Recognition of an Alkaliphilus Phosphoesterase by a Helical Minibinder

The target is a phosphoesterase from Alkaliphilus; the sequence used may be one domain of it.

Target sequence: MKIGVIGDSHQVYQNIKAAMENLKDVELIIHTGDHYEDLVFIRRTYNIEAIGVKGNCDYTGEDEIITTINGRNFFICHGDHYNVKFNLFDLYNKAKELRADVAIFGHTHIPFNRIEGNILFINPGSISYPRGSSSKCCCILELGRDINVKHMTI
Starting binder, a minibinder of 89 residues: LSERERRELMREFRSYSRQAVRIMDALEEGEEGAEELMRELDELYEKLMKVAKKLGESEEFREFFRFNMAHMDAYFESARRMFEKRREQ

Backbone model:
């Protein structure tokens, strides 16, 4: 099962379209917020199943999603409520409390991929306004016996 | 470590982390004084390592500090890369 992960798109529709060209074969889109309306645009324009959370710039949408996908526990948030720009301590604690297998966050505009405490932590970066020396990017999760993560520049 | 000492060390860690992020943002924006900003960042990194070492003496916090150090290493690497690029002009 292939999942596309996009975040911090900030209503730059050209970049959303470019990202979707790299995500043609995914079965589900996860959007990490900023902006929730970009999730709605993706769902309508590409007729694809899409879920997502509101970011710190959004007024509508769920703050967090906790769900099971392909037998794995997913925790999805924007990350602003867990102060992820300063450190990941609160995010890690929450993911452990939830017994997540995968924790997906955004907000930093920097891609992230690391396993800690048997939890896979993922940030797709930003397709619109990357920070640091990172490029505009998104990622694909391939769920099989293992979870394979690939960040892709757009 | 007592519960009080642990909380104080966590406050210091968060404070130094916030300062480091602000300096990294300034470096990314191309502000003047990149050498001074890098020195300040290196000093903050040393302070963070000292606090992390004390907190990591317990098994409970060891995982938390490895995770946070990996996150901070990505930020510090980004700042160093940008600084070296500016010197290579």
């Amino acid at each position: 099962m292939k999942i596309g992960v996009i975040g911090d798109s900030h209503q730059v529709y050209q970049n959303i379209k470019a990202a979707m060209e790299n995500l043609k074969d995914v079965e589900l889109i996860i959007h990490t917020g900023d902006h929730y309306e970009d999730l709605v645009f993706i769902r309508r324009t590409y007729n694809i199943e899409a879920i997502g959370v509101k970011g710190n710039c959004d007024y509508t949408g769920e703050d967090e999603i906790i769900t099971t996908i392909n037998g794995r526990n997913f925790f999805i948030c924007h990350g602003d409520h867990y102060n992820v720009k300063f450190n990941l301590f609160d995010l890690y604690n929450k993911a452990k409390e939830l017994r997540a297998d995968v924790a997906i966050f955004g907000h930093t505009h920097i891609p992230f991929n690391r396993i800690e405490g048997n939890i896979l932590f993922i940030n797709p970066g930003s397709i619109s306004y990357p920070r640091g020396s990172s490029s505009k990017c998104c990622c694909i999760l391939e769920l099989g016996r293992d979870i394979n993560v690939k960040h892709m520049t757009i | 470590l007592s519960e009080r000492e642990r909380r104080e060390l966590m406050r210091e860690f968060r404070s130094y982390s916030r300062q480091a992020v602000r300096i990294m943002d300034a470096l990314e924006e191309g502000e003047e004084g990149a050498e001074e900003l890098m020195r300040e960042l290196d000093e903050l990194y040393e302070k963070l390592m000292k606090v992390a070492k004390k907190l990591g003496e317990s098994e409970e916090f060891r995982e938390f500090f490895r995770f946070n150090m990996a996150h901070m290493d990505a930020y510090f690497e980004s700042a160093r890369r940008m600084f070296e690029k500016r010197r290579e002009q």

Structures and outcomes alike were computed, so what follows describes predicted changes in binding, not measured ones.

The first variant of the starting binder carried four substitutions: glutamate in place of Val21 on helix 1, and methionine in place of Phe64, asparagine in place of Arg66 and leucine in place of Tyr75, all on helix 3. It was predicted to bind about as well as the start, which therefore remained the best design so far. Neither binder could be placed on the target with confidence, so no contact can be called on to explain the result. The set removed one aromatic side chain at position 64 and another at 75, but what either did alone cannot be told.

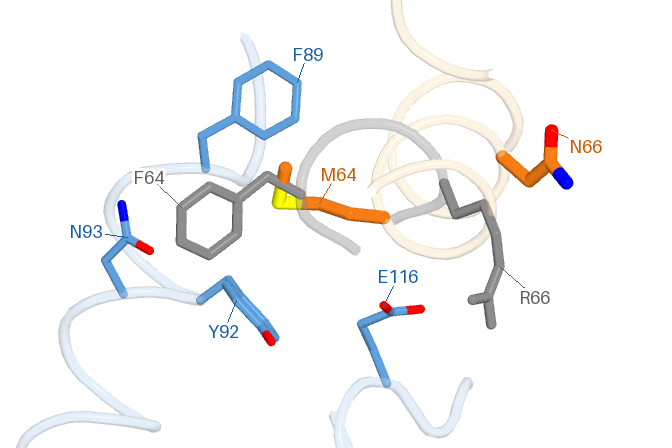
Close-up of methionine in place of Phe64 and asparagine in place of Arg66, with the old side chains in gray, the new ones in orange and target residues Phe89, Tyr92, Asn93 and Glu116 in blue. The close-ups each come from a single predicted structure, whose polar contacts are dashed; the discussion ignores those that don't recur across predictions.

The next variant, again built on the starting binder, had asparagine in place of Asp25 and alanine in place of Glu28 on helix 1, with alanine in place of Ser78 and lysine in place of Arg81 on helix 3. It was predicted to bind more weakly, and the start was kept. Once more there was no reliable placement to examine. Two acidic side chains were lost from helix 1, which may matter to a target surface containing lysine and arginine, but that is only an inference from charge.

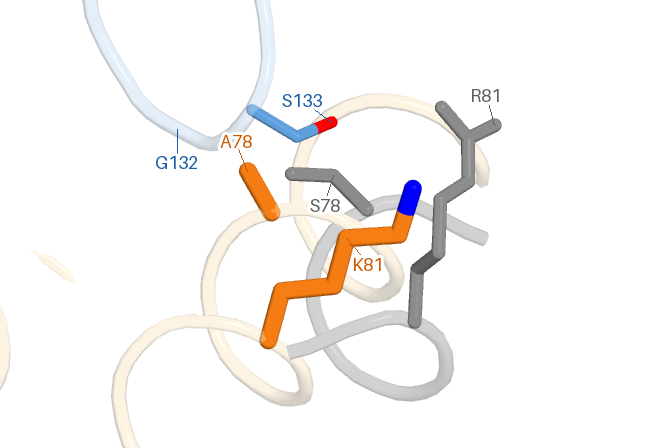
Close-up of alanine in place of Ser78 and lysine in place of Arg81, with target residues Gly132 and Ser133.

Two substitutions on helix 3 followed: serine in place of Glu63 and leucine in place of Tyr75. The variant was predicted to strengthen binding by a large margin and became the best design so far, with both changes retained. It also had a confident modelled placement, in which Ser63 hydrogen-bonded to the target's Glu116 and Leu75 lay against the target's Lys85. Replacing glutamate probably helped by removing a negative charge that would have sat near Glu116. Leucine at 75 had made no difference within the earlier set of four, so the gain cannot be assigned to either change alone.

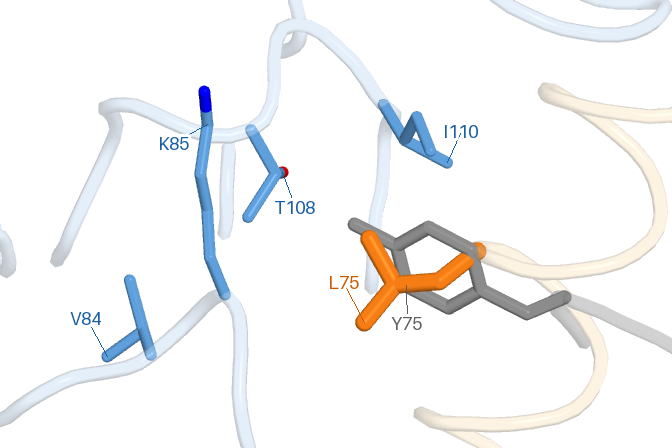
Close-up of leucine in place of Tyr75, with target residues Val84, Lys85, Thr108 and Ile110.

In the next variant, threonine took the place of Ser17 on helix 1 and glutamine the place of Met72 on helix 3. Affinity was expected to be greatly enhanced, and both substitutions were kept. Ser17 had packed against the target's Phe86 and hydrogen-bonded to its backbone; Thr17 hydrogen-bonded to the target's Asn87 instead. Met72 had only grazed Phe86, whereas the side chain of Gln72 hydrogen-bonded to that residue's backbone. A plausible reason is that glutamine can satisfy a polar backbone group where methionine could not, though the two changes were not separated.

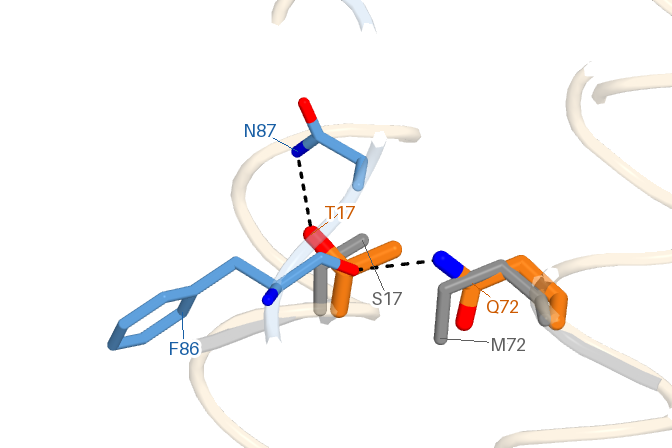
Close-up of threonine in place of Ser17 and glutamine in place of Met72, with target residues Phe86 and Asn87.

The variant after that placed tyrosine in place of Arg22 on helix 1 and arginine in place of Glu88 near the end of helix 3. It came out level with the best design so far, which stayed unchanged. None of the side chains involved, old or new, held a lasting contact with the target, which fits the small effect. Elsewhere, Leu75 came to rest on the target's Thr108, while the salt bridge between the binder's Arg14 and the target's Asp90 disappeared.

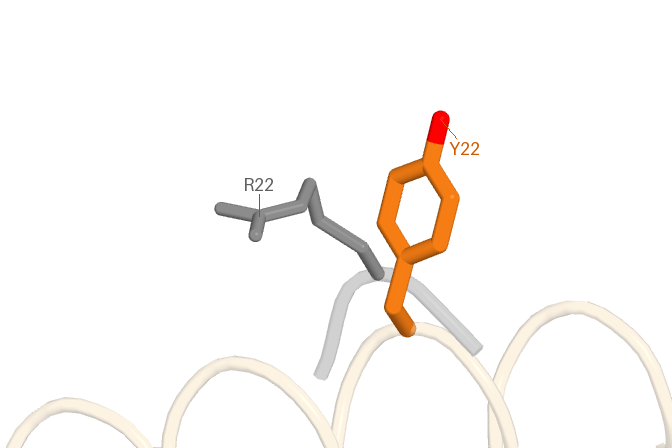
Close-up of tyrosine in place of Arg22, where no target residue is close enough to be drawn.

Next came leucine in place of Phe13 on helix 1 and tyrosine in place of Glu77 on helix 3. This variant was predicted to bind far more weakly and was set aside. Phe13 had packed on the target's Phe89, and Leu13 still did. Glu77 had hydrogen-bonded to the target's Ser133, while Tyr77 merely packed against it. Arg18 and Arg81 of the binder also lost their packing on the target's Phe86 and Gly132, although Thr17 gained contact with Phe86. Leucine lacks the aromatic ring that phenylalanine offers to Phe89, which may be part of the loss.

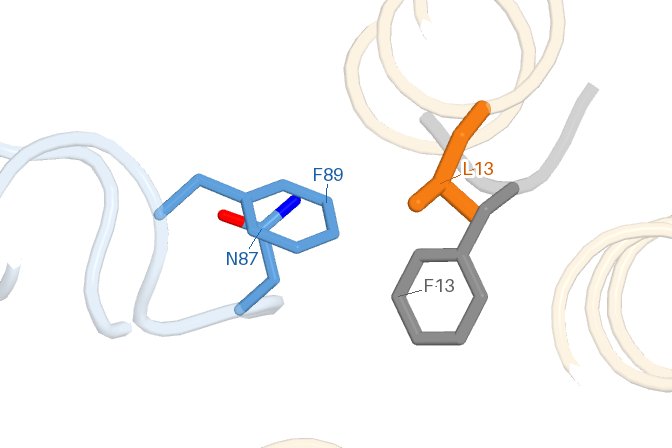
Close-up of leucine in place of Phe13, with target residues Asn87 and Phe89.

Lysine in place of Arg14 on helix 1 was then paired with threonine in place of Ala74 on helix 3. Predicted binding was essentially unchanged, and the best design so far stood. Arg14 had packed on the target's Phe89 and formed a salt bridge with its Asp90; Lys14 kept the packing but not the salt bridge. Thr74 rested more firmly than Ala74 on the target's Ile110. Lysine keeps the positive charge near Asp90, which may be why so little was lost.

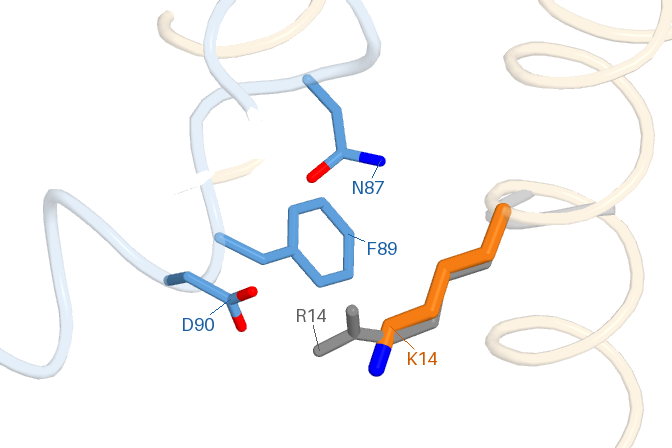
Close-up of lysine in place of Arg14, with target residues Asn87, Phe89 and Asp90.

The following variant had tyrosine in place of Asp25 on helix 1 and tryptophan in place of Leu75 on helix 3. It fell far behind in the prediction, and neither change was kept. Asp25 had touched the target's Lys85 only lightly, and Leu75 had made light contact with Val84, Lys85, Phe86 and Ile110. With both replaced, the binder no longer had a trustworthy placement. Tryptophan is much larger than leucine and may have been too bulky for this spot, but the tyrosine could share the blame.

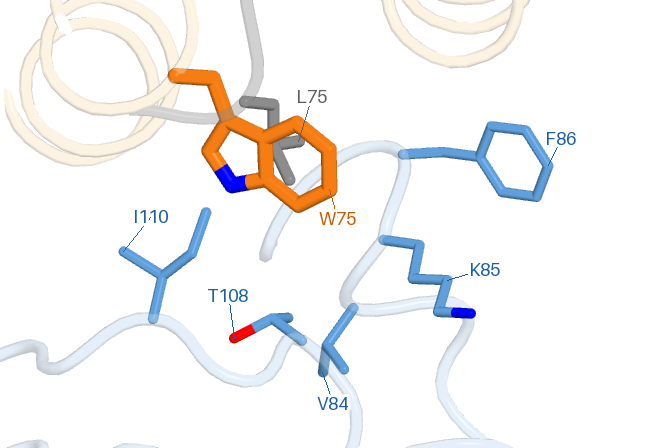
Close-up of tryptophan in place of Leu75, with target residues Val84, Lys85, Phe86, Thr108 and Ile110.

Four substitutions were tried together next: histidine in place of Phe13 and leucine in place of Arg14 on helix 1, with isoleucine in place of Phe64 and valine in place of Leu75 on helix 3. Affinity was expected to be greatly reduced, and the best design so far was retained. His13 still packed on the target's Phe89, and Ile64 kept its predecessor's contacts with Phe89, Tyr92 and Glu116, including a hydrogen bond from its own backbone to Glu116. Val75 touched fewer target residues than Leu75. Leu14 lost both the packing on Phe89 and the salt bridge with Asp90. Unlike lysine, leucine carries no charge to offer Asp90, a likely contributor among several.

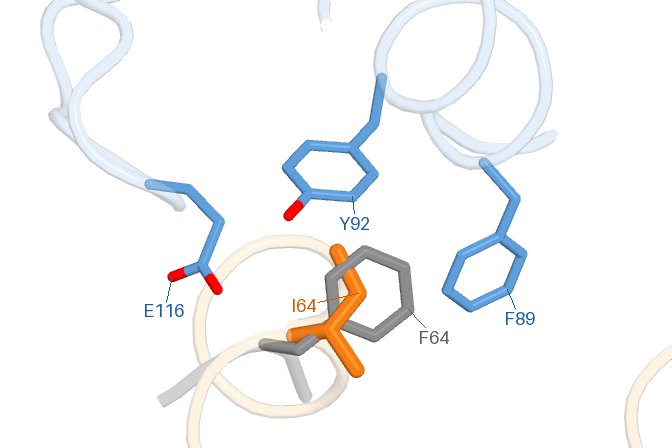
Close-up of isoleucine in place of Phe64, with target residues Phe89, Tyr92 and Glu116.

Another set of four put lysine in place of Arg14 and lysine in place of Arg18 on helix 1, and serine in place of Ala70 and glycine in place of Glu77 on helix 3. The prediction showed no real difference, so nothing was adopted. Lys14 again kept its packing on the target's Phe89 without the salt bridge to Asp90, and Lys18 packed on Phe86 as Arg18 had. Ser70 added a hydrogen bond to the target's Arg114, whereas Gly77 lost the one to Ser133. The gain and the losses may have offset each other.

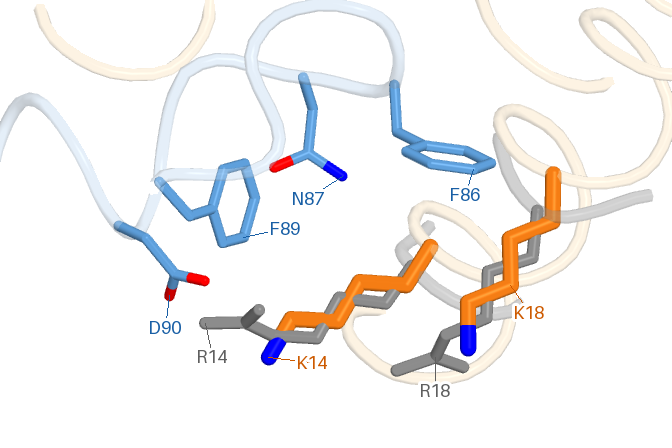
Close-up of lysine in place of Arg14 and lysine in place of Arg18, with target residues Phe86, Asn87, Phe89 and Asp90.

Two helix 3 positions were then revisited, with glutamine in place of Ser63 and histidine in place of Gln72. The variant was predicted to bind far more weakly and was dropped. His72 preserved the side-chain hydrogen bond to the backbone of the target's Phe86. Gln63, however, packed on Glu116 without the hydrogen bond that Ser63 had made. On helix 1, Arg14 lost its contacts with Phe89 and Asp90, and Thr17 exchanged its hydrogen bond to Asn87 for packing on Phe86. Glutamine's greater size at 63 may have disturbed the fit.

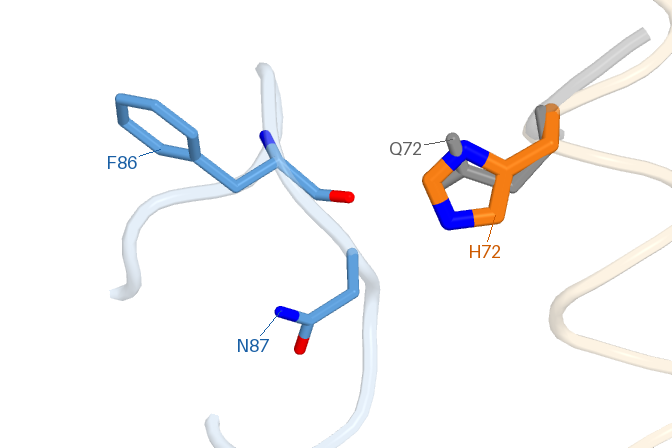
Close-up of histidine in place of Gln72, with target residues Phe86 and Asn87.

The next four substitutions were isoleucine in place of Arg6, glutamine in place of Arg18 and alanine in place of Val21 on helix 1, and alanine in place of Ser78 on helix 3. The variant was predicted to bind more tightly, and all four entered the best design so far. Position 6 made no lasting contact before or after. Gln18 and Ala21 both still packed on the target's Phe86. Ser78 had hydrogen-bonded through its side chain to the backbone of Gly132; Ala78 packed on Arg131 instead. Thr17 also gained packing on Asn87. These modest shifts do not clearly account for the improvement.

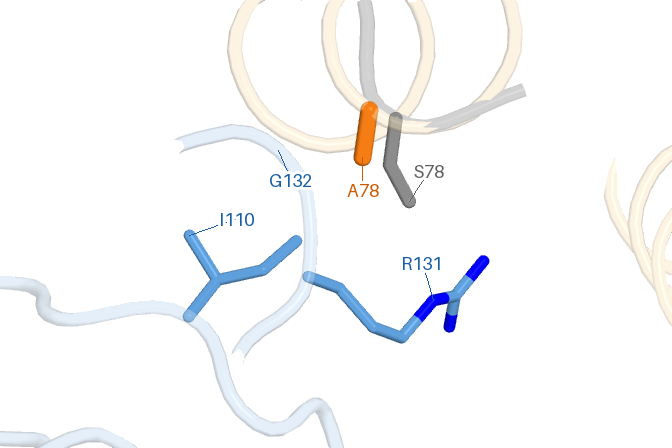
Close-up of alanine in place of Ser78, with target residues Ile110, Arg131 and Gly132.

Tryptophan in place of Arg14 on helix 1 was next combined with three substitutions on helix 3: leucine in place of Phe67, arginine in place of Gln72 and tryptophan in place of Ala78. Binding was predicted to weaken greatly, and all four were discarded. Phe67 had packed on Leu88, Tyr92, Phe112, Arg114, Glu116 and Phe121 of the target, the widest set of contacts in the binder. The variant had no dependable placement, so its own contacts are unknown. Leucine is smaller than phenylalanine and probably could not fill the same space, but three other changes came with it.

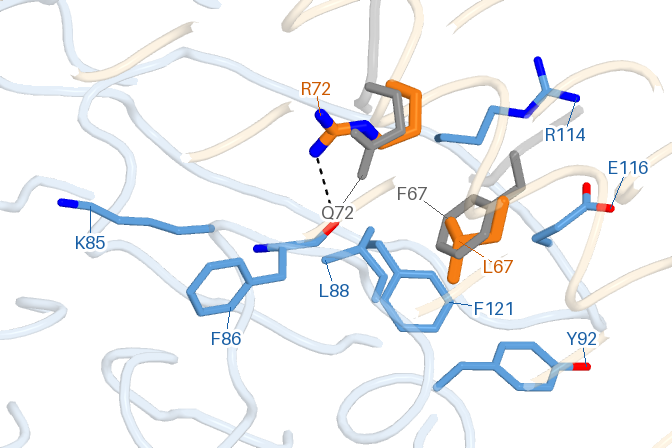
Close-up of leucine in place of Phe67 and arginine in place of Gln72, with target residues Lys85, Phe86, Leu88, Tyr92, Arg114, Glu116 and Phe121.

The variant that followed had tyrosine in place of Gln18 on helix 1 and glutamine in place of Phe64 on helix 3. It came out behind in the prediction, and the best design so far was left as it was. Tyr18 still packed on the target's Phe86. Gln64 still lay against Phe89 and Tyr92, and its backbone kept the hydrogen bond to Glu116. Asp25 even gained a salt bridge with the target's Arg131. A polar glutamine is probably a poorer partner than phenylalanine for two aromatic residues.

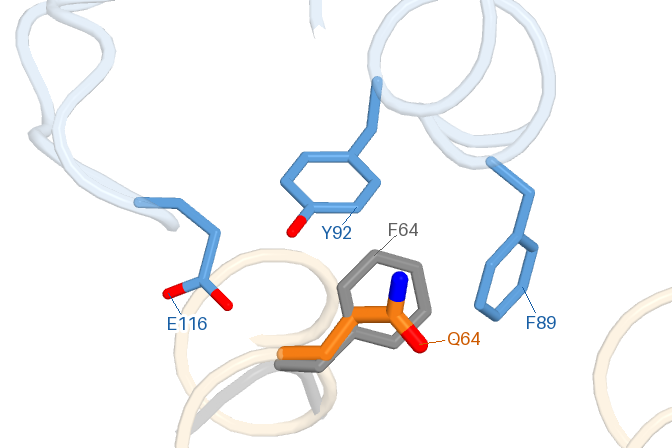
Close-up of glutamine in place of Phe64, with target residues Phe89, Tyr92 and Glu116.

A further variant had isoleucine in place of Met10, tyrosine in place of Arg22 and arginine in place of Met24 on helix 1, and threonine in place of Ala70 on helix 3. It was predicted to strengthen binding, and all four substitutions were adopted. Ile10 packed on the target's Phe89, Tyr22 brushed Phe86, and the side chain of Arg24 hydrogen-bonded to the backbone of Lys85; none of their predecessors had held a lasting contact. Thr70 kept Ala70's packing on Arg114 and added Phe112. Glu77 also gained packing on Gly132 and a side-chain hydrogen bond to the backbone of Ser133. The wider contact may explain the gain, without showing which change mattered most.

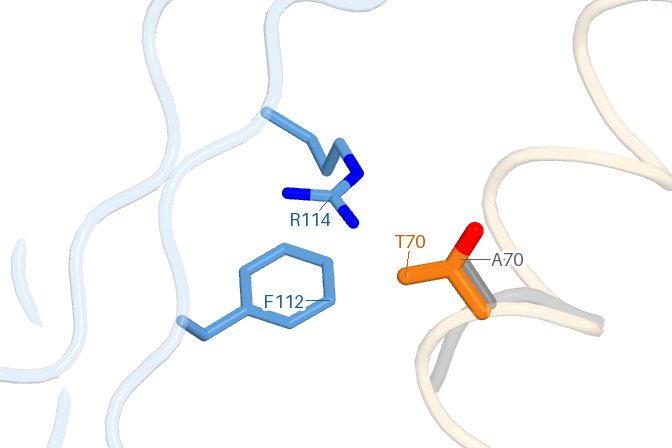
Close-up of threonine in place of Ala70, with target residues Phe112 and Arg114.

That variant was the best design overall, predicted to bind far more tightly than the starting binder.

Final binder: LSEREIRELIREFRSYTQQAAYIRDALEEGEEGAEELMRELDELYEKLMKVAKKLGESEEFRSFFRFNMTHQDALFEAARRMFEKRREQ

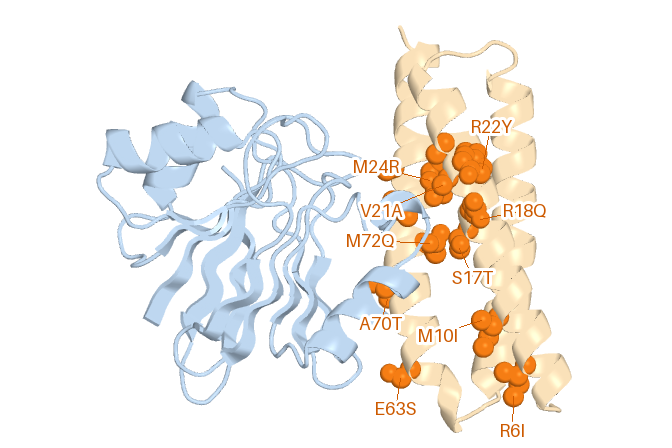
The whole final complex, with the target in pale blue, the binder in pale orange and the side chains that differ from the start shown as orange spheres.

The predictions favor a binder that meets this target with helices 1 and 3. Phenylalanine suits positions 13, 64 and 67, where it faces a surface rich in aromatic residues; smaller or more polar replacements there appeared in variants that fared worse, though always alongside other changes. Position 14 favors a positive charge near Asp90: lysine was tolerated twice, while leucine and tryptophan appeared in much weaker variants. Position 75 favors leucine, with tryptophan and valine both found in losing combinations.

Polar side chains have their own places. Serine at 63 suits Glu116 better than glutamate or glutamine appeared to, and glutamine at 72 and threonine at 17 answer Phe86 and Asn87. In the final model, Arg24, Asn68, His71 and Arg81 also reach backbone groups of the target through their side chains. Small residues serve at 70 and 78, although alanine at 78 appeared in both a weaker and a stronger variant. What to avoid, on this evidence, is bulk at 75, added negative charge beside Glu116, and the loss of positive charge at 14. Most of these lessons rest on substitutions made together, and so remain tentative.